Target, a bacterial ArpU family phage transcriptional regulator: MVKLDADIKTIARSIIQGNEKRKKRIKNGQASAFDLQAAQVVENALRGTCGNIESVRVRRQMQEKIYKSIVYNMPYEYIADALCGRRQFYEYRQEFIKRVASAMDMLPEQKGQEHGN

Starting nanobody (VHH), numbered sequentially along the chain: QLQLVESGGGLVQAGGSLRLSCTASGSTKHMGWFRQGPGKEREFVAAIVSIQNTTYYVDSVKGRFTISRDNAKNTLYLQMNSLKSEDTAVYYCAAKLAPSLLGKYWGKGTRVTVSS

In silico complex, binder last:
């Protein structure tokens, strides 16, 4: 089944938004097979985001801000000590979402898709 | 336009082995194998996700199949061991050009038949 671009990105955003609860399930030994797969996809996608930033320290800080922006539904204006302008921030955020979507699109469909909030 | 050409399919007895290859016409990021058995829908088999080259397998093939790639040759491999009649299918290579792209390019497939 071919999904629309917007639908696939919406699913990816929901997967990211649920990742903190997913990490708790993993820590508590309550993870599904999907939880383990999705946590790895999110982590790998995040670490690939902002690859143009040469400083490892700055890149990691930017990745953390992007992650929190999605997980806690925080717009750019609420991000303390932003390391770039608003346009660039949302480009990085979009890159992260697309990387999750692309990786999940290569992987098997899961029973009862993740519904993050 | 990315082109994917699979090879290595054939007839093999249960318990046997086959190695599938998929050569891409250019660089790819995500690559994977899917299969379609008689009267079934196409299903996921295995994938390599480019960033950390993380591998994923459907449960039914874990421990029996190994996915790998040679980036210098633009080639994806699937080593299939301990084959079962249930593995009989047309095997398709799929690829994405960039880690953030949606939509897959598909090969034409290579047939694998596992006889009892």
């Amino acid at each position: 089944m071919v999904k629309l671009d917007a639908d696939i990105k919406t699913i990816a955003r929901s997967i990211i938004q649920g990742n903190e609860k997913r990490k708790k399930r993993i820590k508590n030994g309550q993870a599904s097979a999907f939880d383990l797969q999705a946590a790895q996809v999110v982590e790998n996608a995040l670490r690939g985001t902002c690859g143009n930033i040469e400083s490892v320290r700055v890149r990691r800080q930017m990745q953390e801000k992007i992650y929190k922006s999605i997980v806690y539904n925080m717009p750019y204006e609420y991000i303390a000590d932003a390391l770039c302008g608003r346009r660039q921030f949302y480009e990085y955020r979009q890159e992260f979402i697309k990387r999750v979507a692309s990786a999940m699109d290569m992987l098997p469909e899961q029973k009862g898709q993740e519904h993050g909030n | 336009q990315l082109q994917l050409v699979e090879s290595g399919g054939g007839l093999v007895q249960a318990g046997g082995s086959l190695r599938l290859s998929c050569t891409a016409s250019g660089s790819t990021k995500h690559m994977g194998w899917f299969r379609q058995g008689p009267g079934k829908e196409r299903e996921f088999v295995a994938a390599i996700v480019s960033i950390q080259n993380t591998t994923y397998y459907v449960d039914s093939v874990k421990g029996r199949f190994t996915i790998s790639r040679d980036n210098a040759k633009n080639t994806l491999y699937l080593q299939m061991n301990s084959l079962k009649s249930e593995d009989t299918a047309v095997y398709y290579c799929a690829a994405k050009l960039a880690p953030s792209l949606l939509g897959k390019y598909w090969g034409k497939g290579t047939r694998v038949t596992v006889s009892s």

All structures and outcomes here were computed, not measured in an assay.

## Candidate 1

With p.His30Trp, p.Gln52Asp, p.Lys96Val and p.Lys104Leu in the binder, predicted binding weakened. In the starting design, which was the first template, Lys96 and Lys104 both formed salt bridges with target Asp105, His30 lay against target Ser102 and Met106, and Gln52 met target Asn44. The candidate had no reliable pose. Losing both positive charges was a plausible cause, though no edit was isolated.

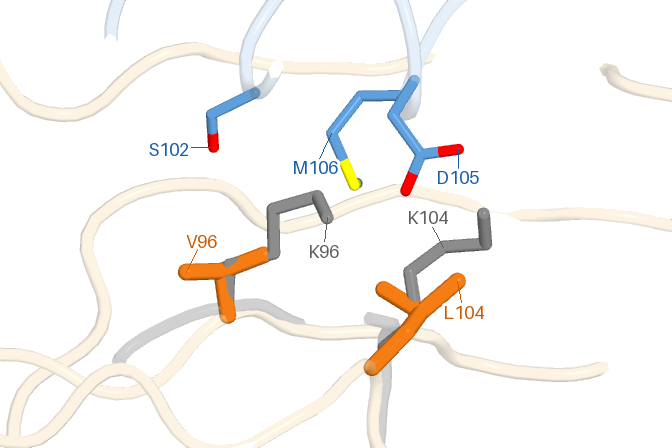
Edits p.Lys104Leu and p.Lys96Val on the template's pose, old side chains gray and new ones orange, with target Ser102, Asp105 and Met106 in blue. The close-ups each come from a single predicted structure, whose polar contacts are dashed; the text counts only contacts that most of the models share.

## Candidate 2

With p.Ser100Trp, the binder was predicted to hold the target less tightly. The small serine had rested against target Lys98, and with tryptophan the binder could not be placed confidently. The indole was probably too bulky so near the target helix.

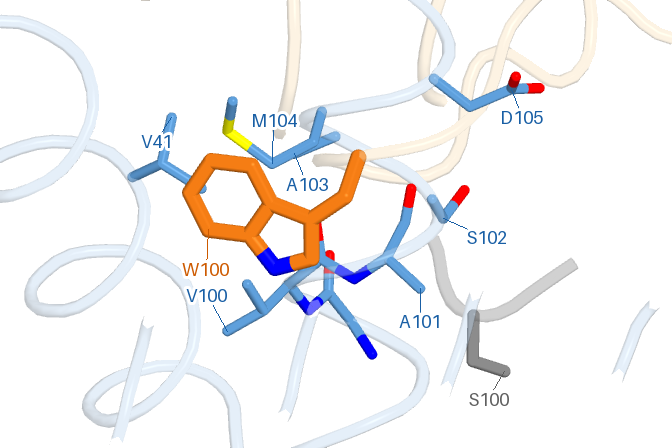
Edit p.Ser100Trp on the template's pose, near target Val41, Arg99 and Ser102.

## Candidate 3

At the same position, p.Ser100Asp favored binding in the prediction, and this candidate became the template. Aspartate lay against target Lys98 just as serine had. Its negative charge may have suited target Lys98 and Arg99, although no salt bridge appeared.

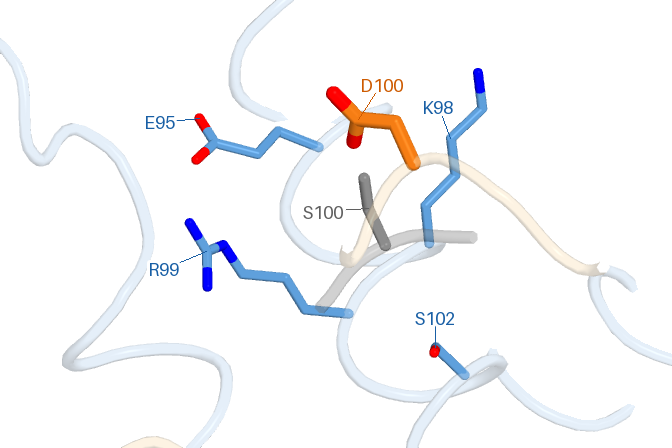
Edit p.Ser100Asp with target Glu95, Lys98, Arg99 and Ser102.

## Candidate 4

What p.Ile51Met and p.Leu101Gly produced was much tighter predicted binding, and both entered the template. Leu101 had only grazed target Ser102, whereas Gly101 made a backbone hydrogen bond to it, a contact also seen in the starting design. Removing the side chain may have let the loop settle against the helix. Position 51 stayed peripheral, brushing target Gly48 before and after, but the credit could not be divided between the edits.

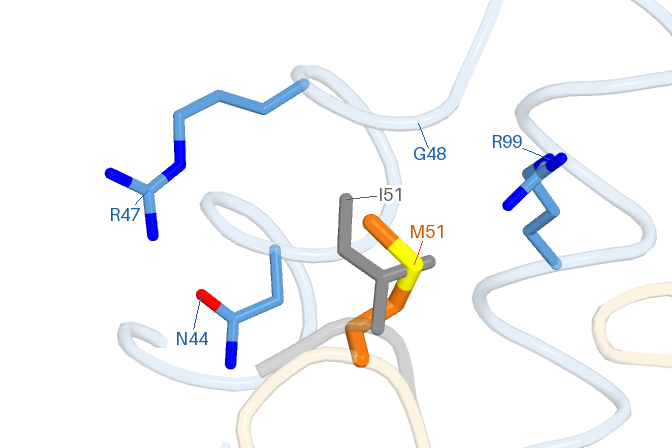
Edit p.Ile51Met with target Asn44, Arg47, Gly48 and Arg99.

## Candidate 5

The predicted change in binding for p.Asp100Pro, p.Gly101Arg, p.Leu102Ala and p.Lys104Leu was a large decrease. In the template, Asp100 leaned on target Lys98 and Arg99, Gly101 bonded to target Ser102, Leu102 sat against target Asp5, Lys9 and Lys98, and Lys104 paired with target Asp105. No dependable pose remained, perhaps because the loop's charge, flexibility and packing all changed at once.

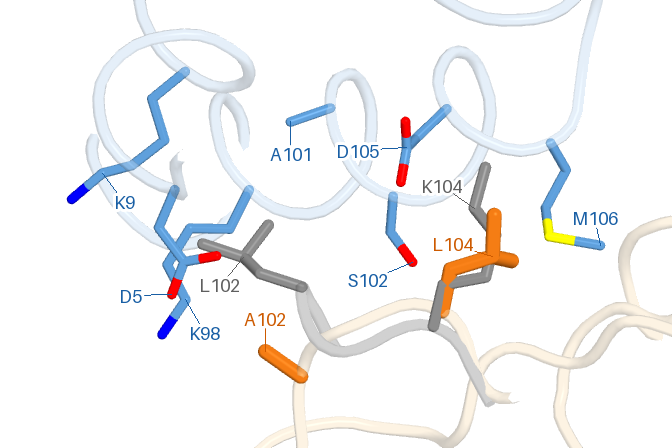
Edits p.Leu102Ala and p.Lys104Leu on the template's pose, near target Asp5, Lys9, Lys98 and Asp105.

## Candidate 6

The pair p.Tyr56Trp and p.Ala94Met appeared highly detrimental to modelled binding. Tyr56 had contacted target Gln37 and Leu107 and hydrogen-bonded to Gln40, while Ala94 scarcely reached target Met106. The new pose was uncertain, but a larger ring lacking the hydroxyl, or crowding by methionine, could have spoiled the fit.

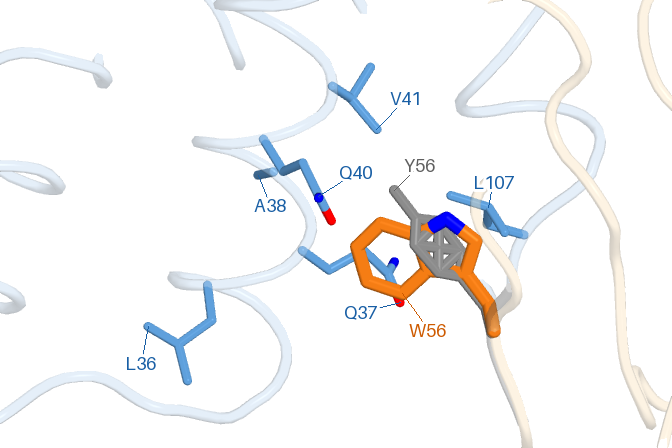
Edit p.Tyr56Trp on the template's pose, near target Gln37, Gln40 and Leu107.

## Candidate 7

With p.Leu102Lys and p.Lys104Tyr, predicted binding weakened sharply. No trustworthy pose emerged. Lysine at 102 would have brought positive charge beside target Lys9 and Lys98, and tyrosine at 104 could not replace the salt bridge to target Asp105. Either might have accounted for the loss.

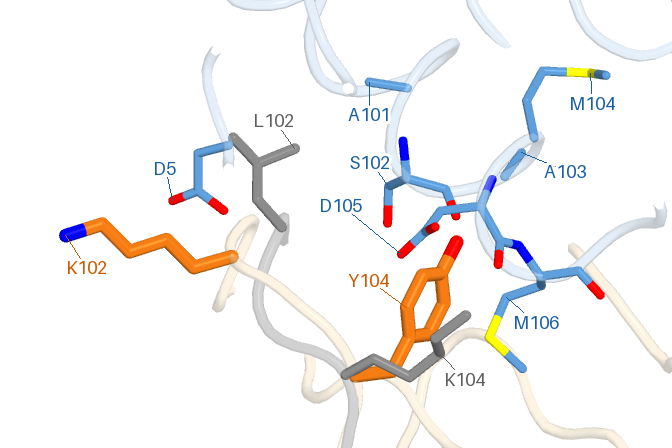
Edits p.Lys104Tyr and p.Leu102Lys on the template's pose, near target Asp5, Asp105 and Met106.

## Candidate 8

With p.Gln52Tyr, p.Ala94Arg, p.Asp100Ser and p.Leu102Phe, the binder was expected to bind far less tightly. Gln52 and Ala94 had only skimmed target Asn44 and Met106, respectively, and the candidate's placement was unresolved. The larger side chains there and at 102 may not have fitted, and serine removed the charge beside target Lys98 and Arg99.

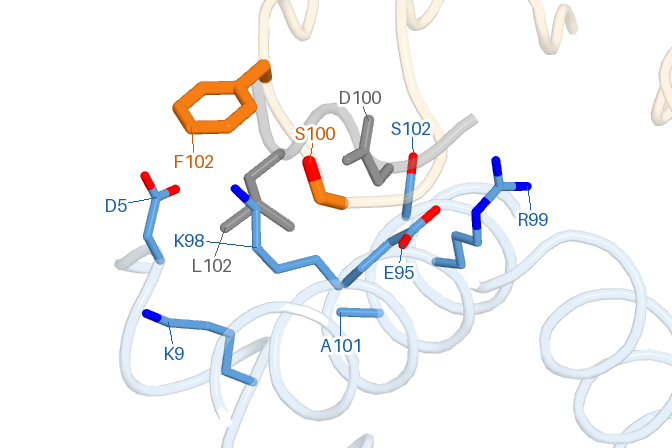
Edits p.Leu102Phe and p.Asp100Ser on the template's pose, near target Asp5, Lys9, Lys98 and Arg99.

## Candidate 9

Together, p.Gly32Ile, p.Tyr56Met, p.Lys96Asp and p.Asp100Ile strongly disfavored binding in the prediction. Reversing the charge at 96 would have set an acid against target Asp105, its former salt-bridge partner. The Tyr56 hydroxyl and Asp100 charge also went, and position 32 gained bulk near target Met106. With no reliable pose, all remained possible causes.

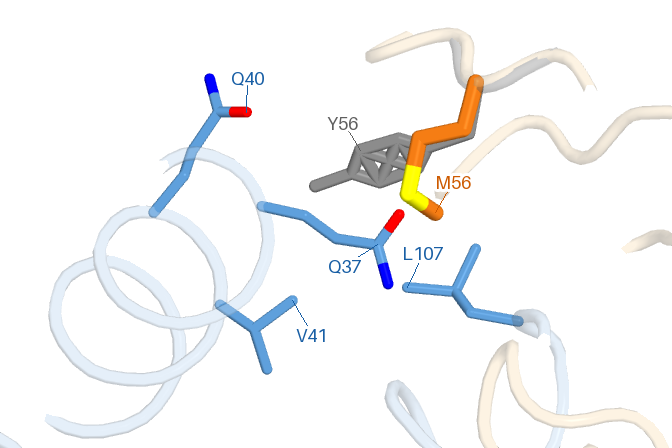
Edit p.Tyr56Met on the template's pose, near target Gln37, Gln40 and Leu107.

## Candidate 10

What p.Tyr56Leu and p.Gly101Gln produced was much weaker computed binding. Leucine could not keep tyrosine's hydrogen bond to target Gln40, and a side chain at 101 may have hindered the backbone's approach to target Ser102. The pose was too uncertain to confirm either effect.

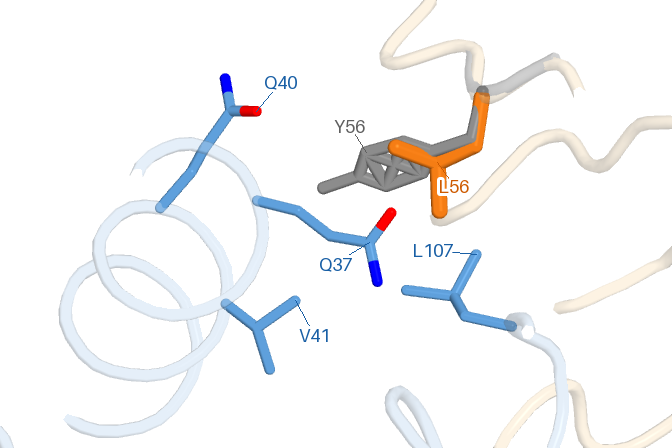
Edit p.Tyr56Leu on the template's pose, near target Gln37, Gln40 and Leu107.

## Candidate 11

For p.Asp100Ser and p.Leu102Val, the predicted change in binding was a steep fall. The binder could no longer be positioned with confidence. The shorter valine may have fallen short of target Asp5, Lys9 and Lys98, though losing the acid beside target Lys98 and Arg99 could have been enough.

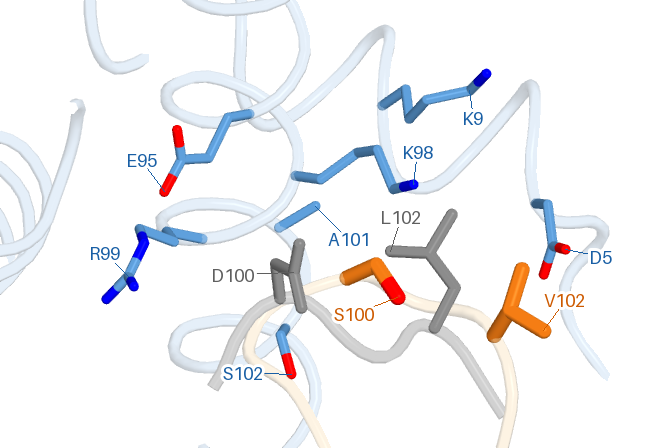
Edits p.Leu102Val and p.Asp100Ser on the template's pose, near target Asp5, Lys9, Lys98 and Arg99.

## Candidate 12

The set p.Gln52Asp, p.Pro99Ser, p.Leu102Ala and p.Lys104Leu appeared very harmful to predicted binding. Pro99 had rested on target Arg99 and made a backbone hydrogen bond to target Ser102. No convincing pose was found. Trimming the side chains at 99 and 102 probably cost packing, on top of the lost charge pairing with target Asp105.

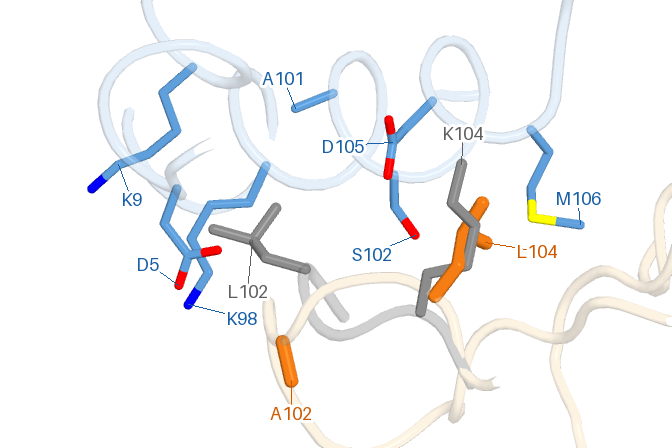
Edits p.Leu102Ala and p.Lys104Leu on the template's pose, near target Asp5, Lys9, Asp105 and Met106.

## Candidate 13

With p.His30Trp, p.Tyr56Ser, p.Ala94Tyr and p.Pro99Trp, modelled binding weakened greatly. His30 had fitted against target Ser102, Ala103 and Met106, and Pro99 against target Arg99. Large rings may have overcrowded this helix face, while serine at 56 offered little to target Gln37 and Leu107. The new contacts could not be determined.

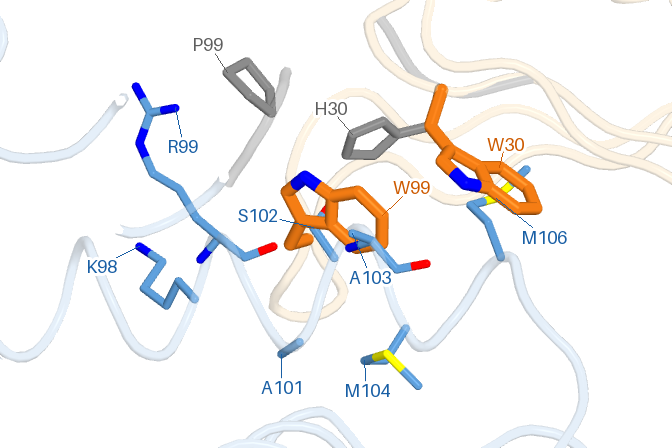
Edits p.Pro99Trp and p.His30Trp on the template's pose, near target Arg99, Ser102, Ala103 and Met106.

## Candidate 14

With p.Ala47Ser and p.Tyr56Leu, the binder was predicted to bind less tightly. Leu56 kept the contacts with target Gln37 and Leu107 but lost the hydrogen bond to Gln40. Position 47 only brushed target Met106 and Leu107 in either form, so the missing bond was the likelier explanation.

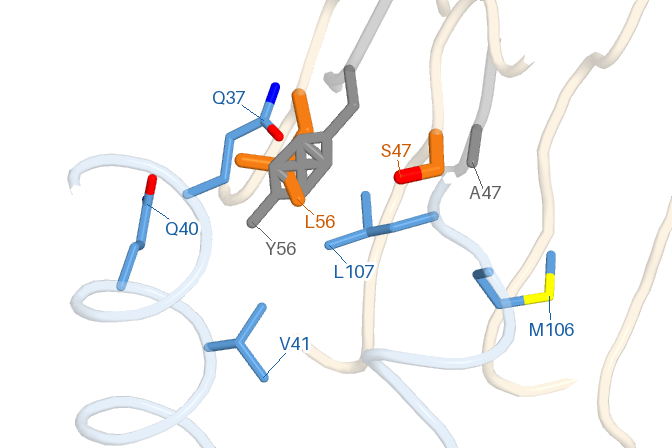
Edits p.Tyr56Leu and p.Ala47Ser with target Gln37, Gln40, Met106 and Leu107.

## Candidate 15

On its own, p.Asp100Ser strongly disfavored predicted binding. Aspartate had lain against target Lys98 and Arg99, but serine found no lasting contact. The pose shifted, separating binder His30 from target Ala103 and binder Pro99 from target Arg99. In this template, the acid seemed to help hold the loop in place.

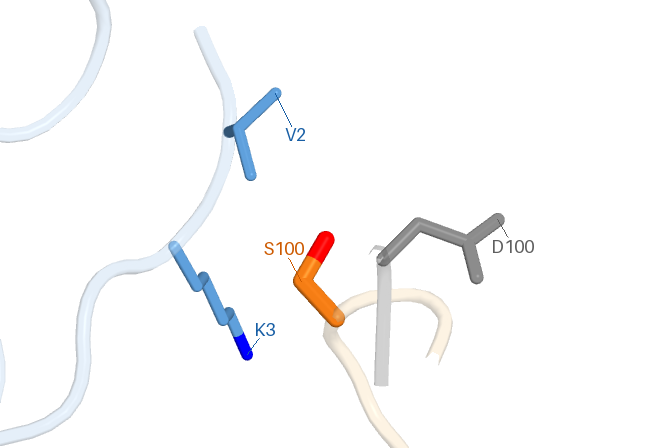
Edit p.Asp100Ser, with the old binder laid onto the new pose, near target Val2 and Lys3.

## Candidate 16

What p.Met31Thr, p.Pro99Ile, p.Asp100Ser and p.Gly103Thr produced was tighter predicted binding, and all four were kept. Ile99 preserved proline's contact with target Arg99 and its backbone bond to target Ser102. This time Ser100 stayed against target Lys98 and Arg99, and binder Met51 gained contacts with target Asn44 and Ala45. Position 31 still only grazed target Met106, and 103 still had no stable contact. Replacing proline and glycine may have reshaped the loop so that it no longer needed the acid, but no single edit could be credited.

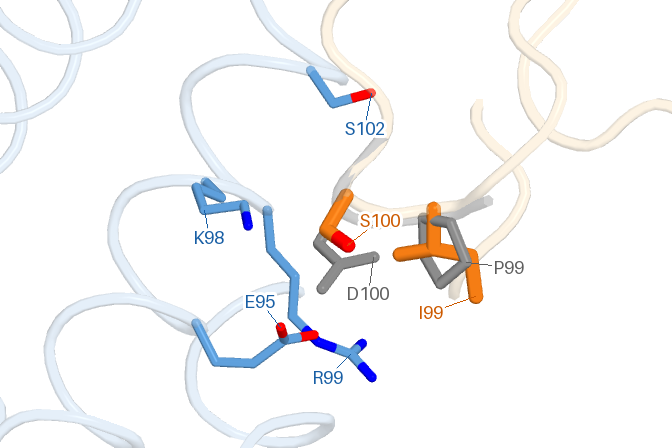
Edits p.Asp100Ser and p.Pro99Ile with target Glu95, Lys98, Arg99 and Ser102.

## What the predictions favored

Candidate 16 was the best overall, with far better predicted binding than the start. It carried p.Met31Thr, p.Ile51Met, p.Pro99Ile, p.Leu101Gly and p.Gly103Thr, with position 100 back at serine.

Final sequence: QLQLVESGGGLVQAGGSLRLSCTASGSTKHTGWFRQGPGKEREFVAAIVSMQNTTYYVDSVKGRFTISRDNAKNTLYLQMNSLKSEDTAVYYCAAKLAISGLTKYWGKGTRVTVSS

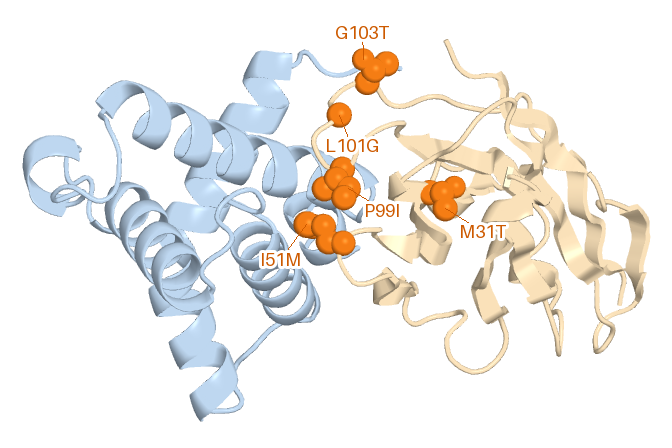
The final complex, target pale blue and binder pale orange, with side chains that differ from the start as orange spheres.

The predictions favored lysines at binder positions 96 and 104 to pair with target Asp105, and the rings of binder His30, Phe34 and Phe44 around target Met106, though the phenylalanines were never varied. Tyrosine at 56 supplied both packing and a hydrogen bond to target Gln40, while binder Met51 and Gln52 covered target Asn44.

In the binder's loop, the preferred designs had isoleucine or proline at 99 and glycine at 101, with backbone bonds to target Ser102. They kept leucine at 102, which finally rested on target Asp5, Ile8 and Lys9. Position 100 depended on context: aspartate beat serine in both direct comparisons, yet serine served in the remodelled loop.

The changes to avoid were tryptophan at 100, loss of the lysines at 96 and 104, replacement of Tyr56 or Leu102, and added bulk at 30, 94 or 101. Only the first was tested alone, so the others were inferred from combined edits.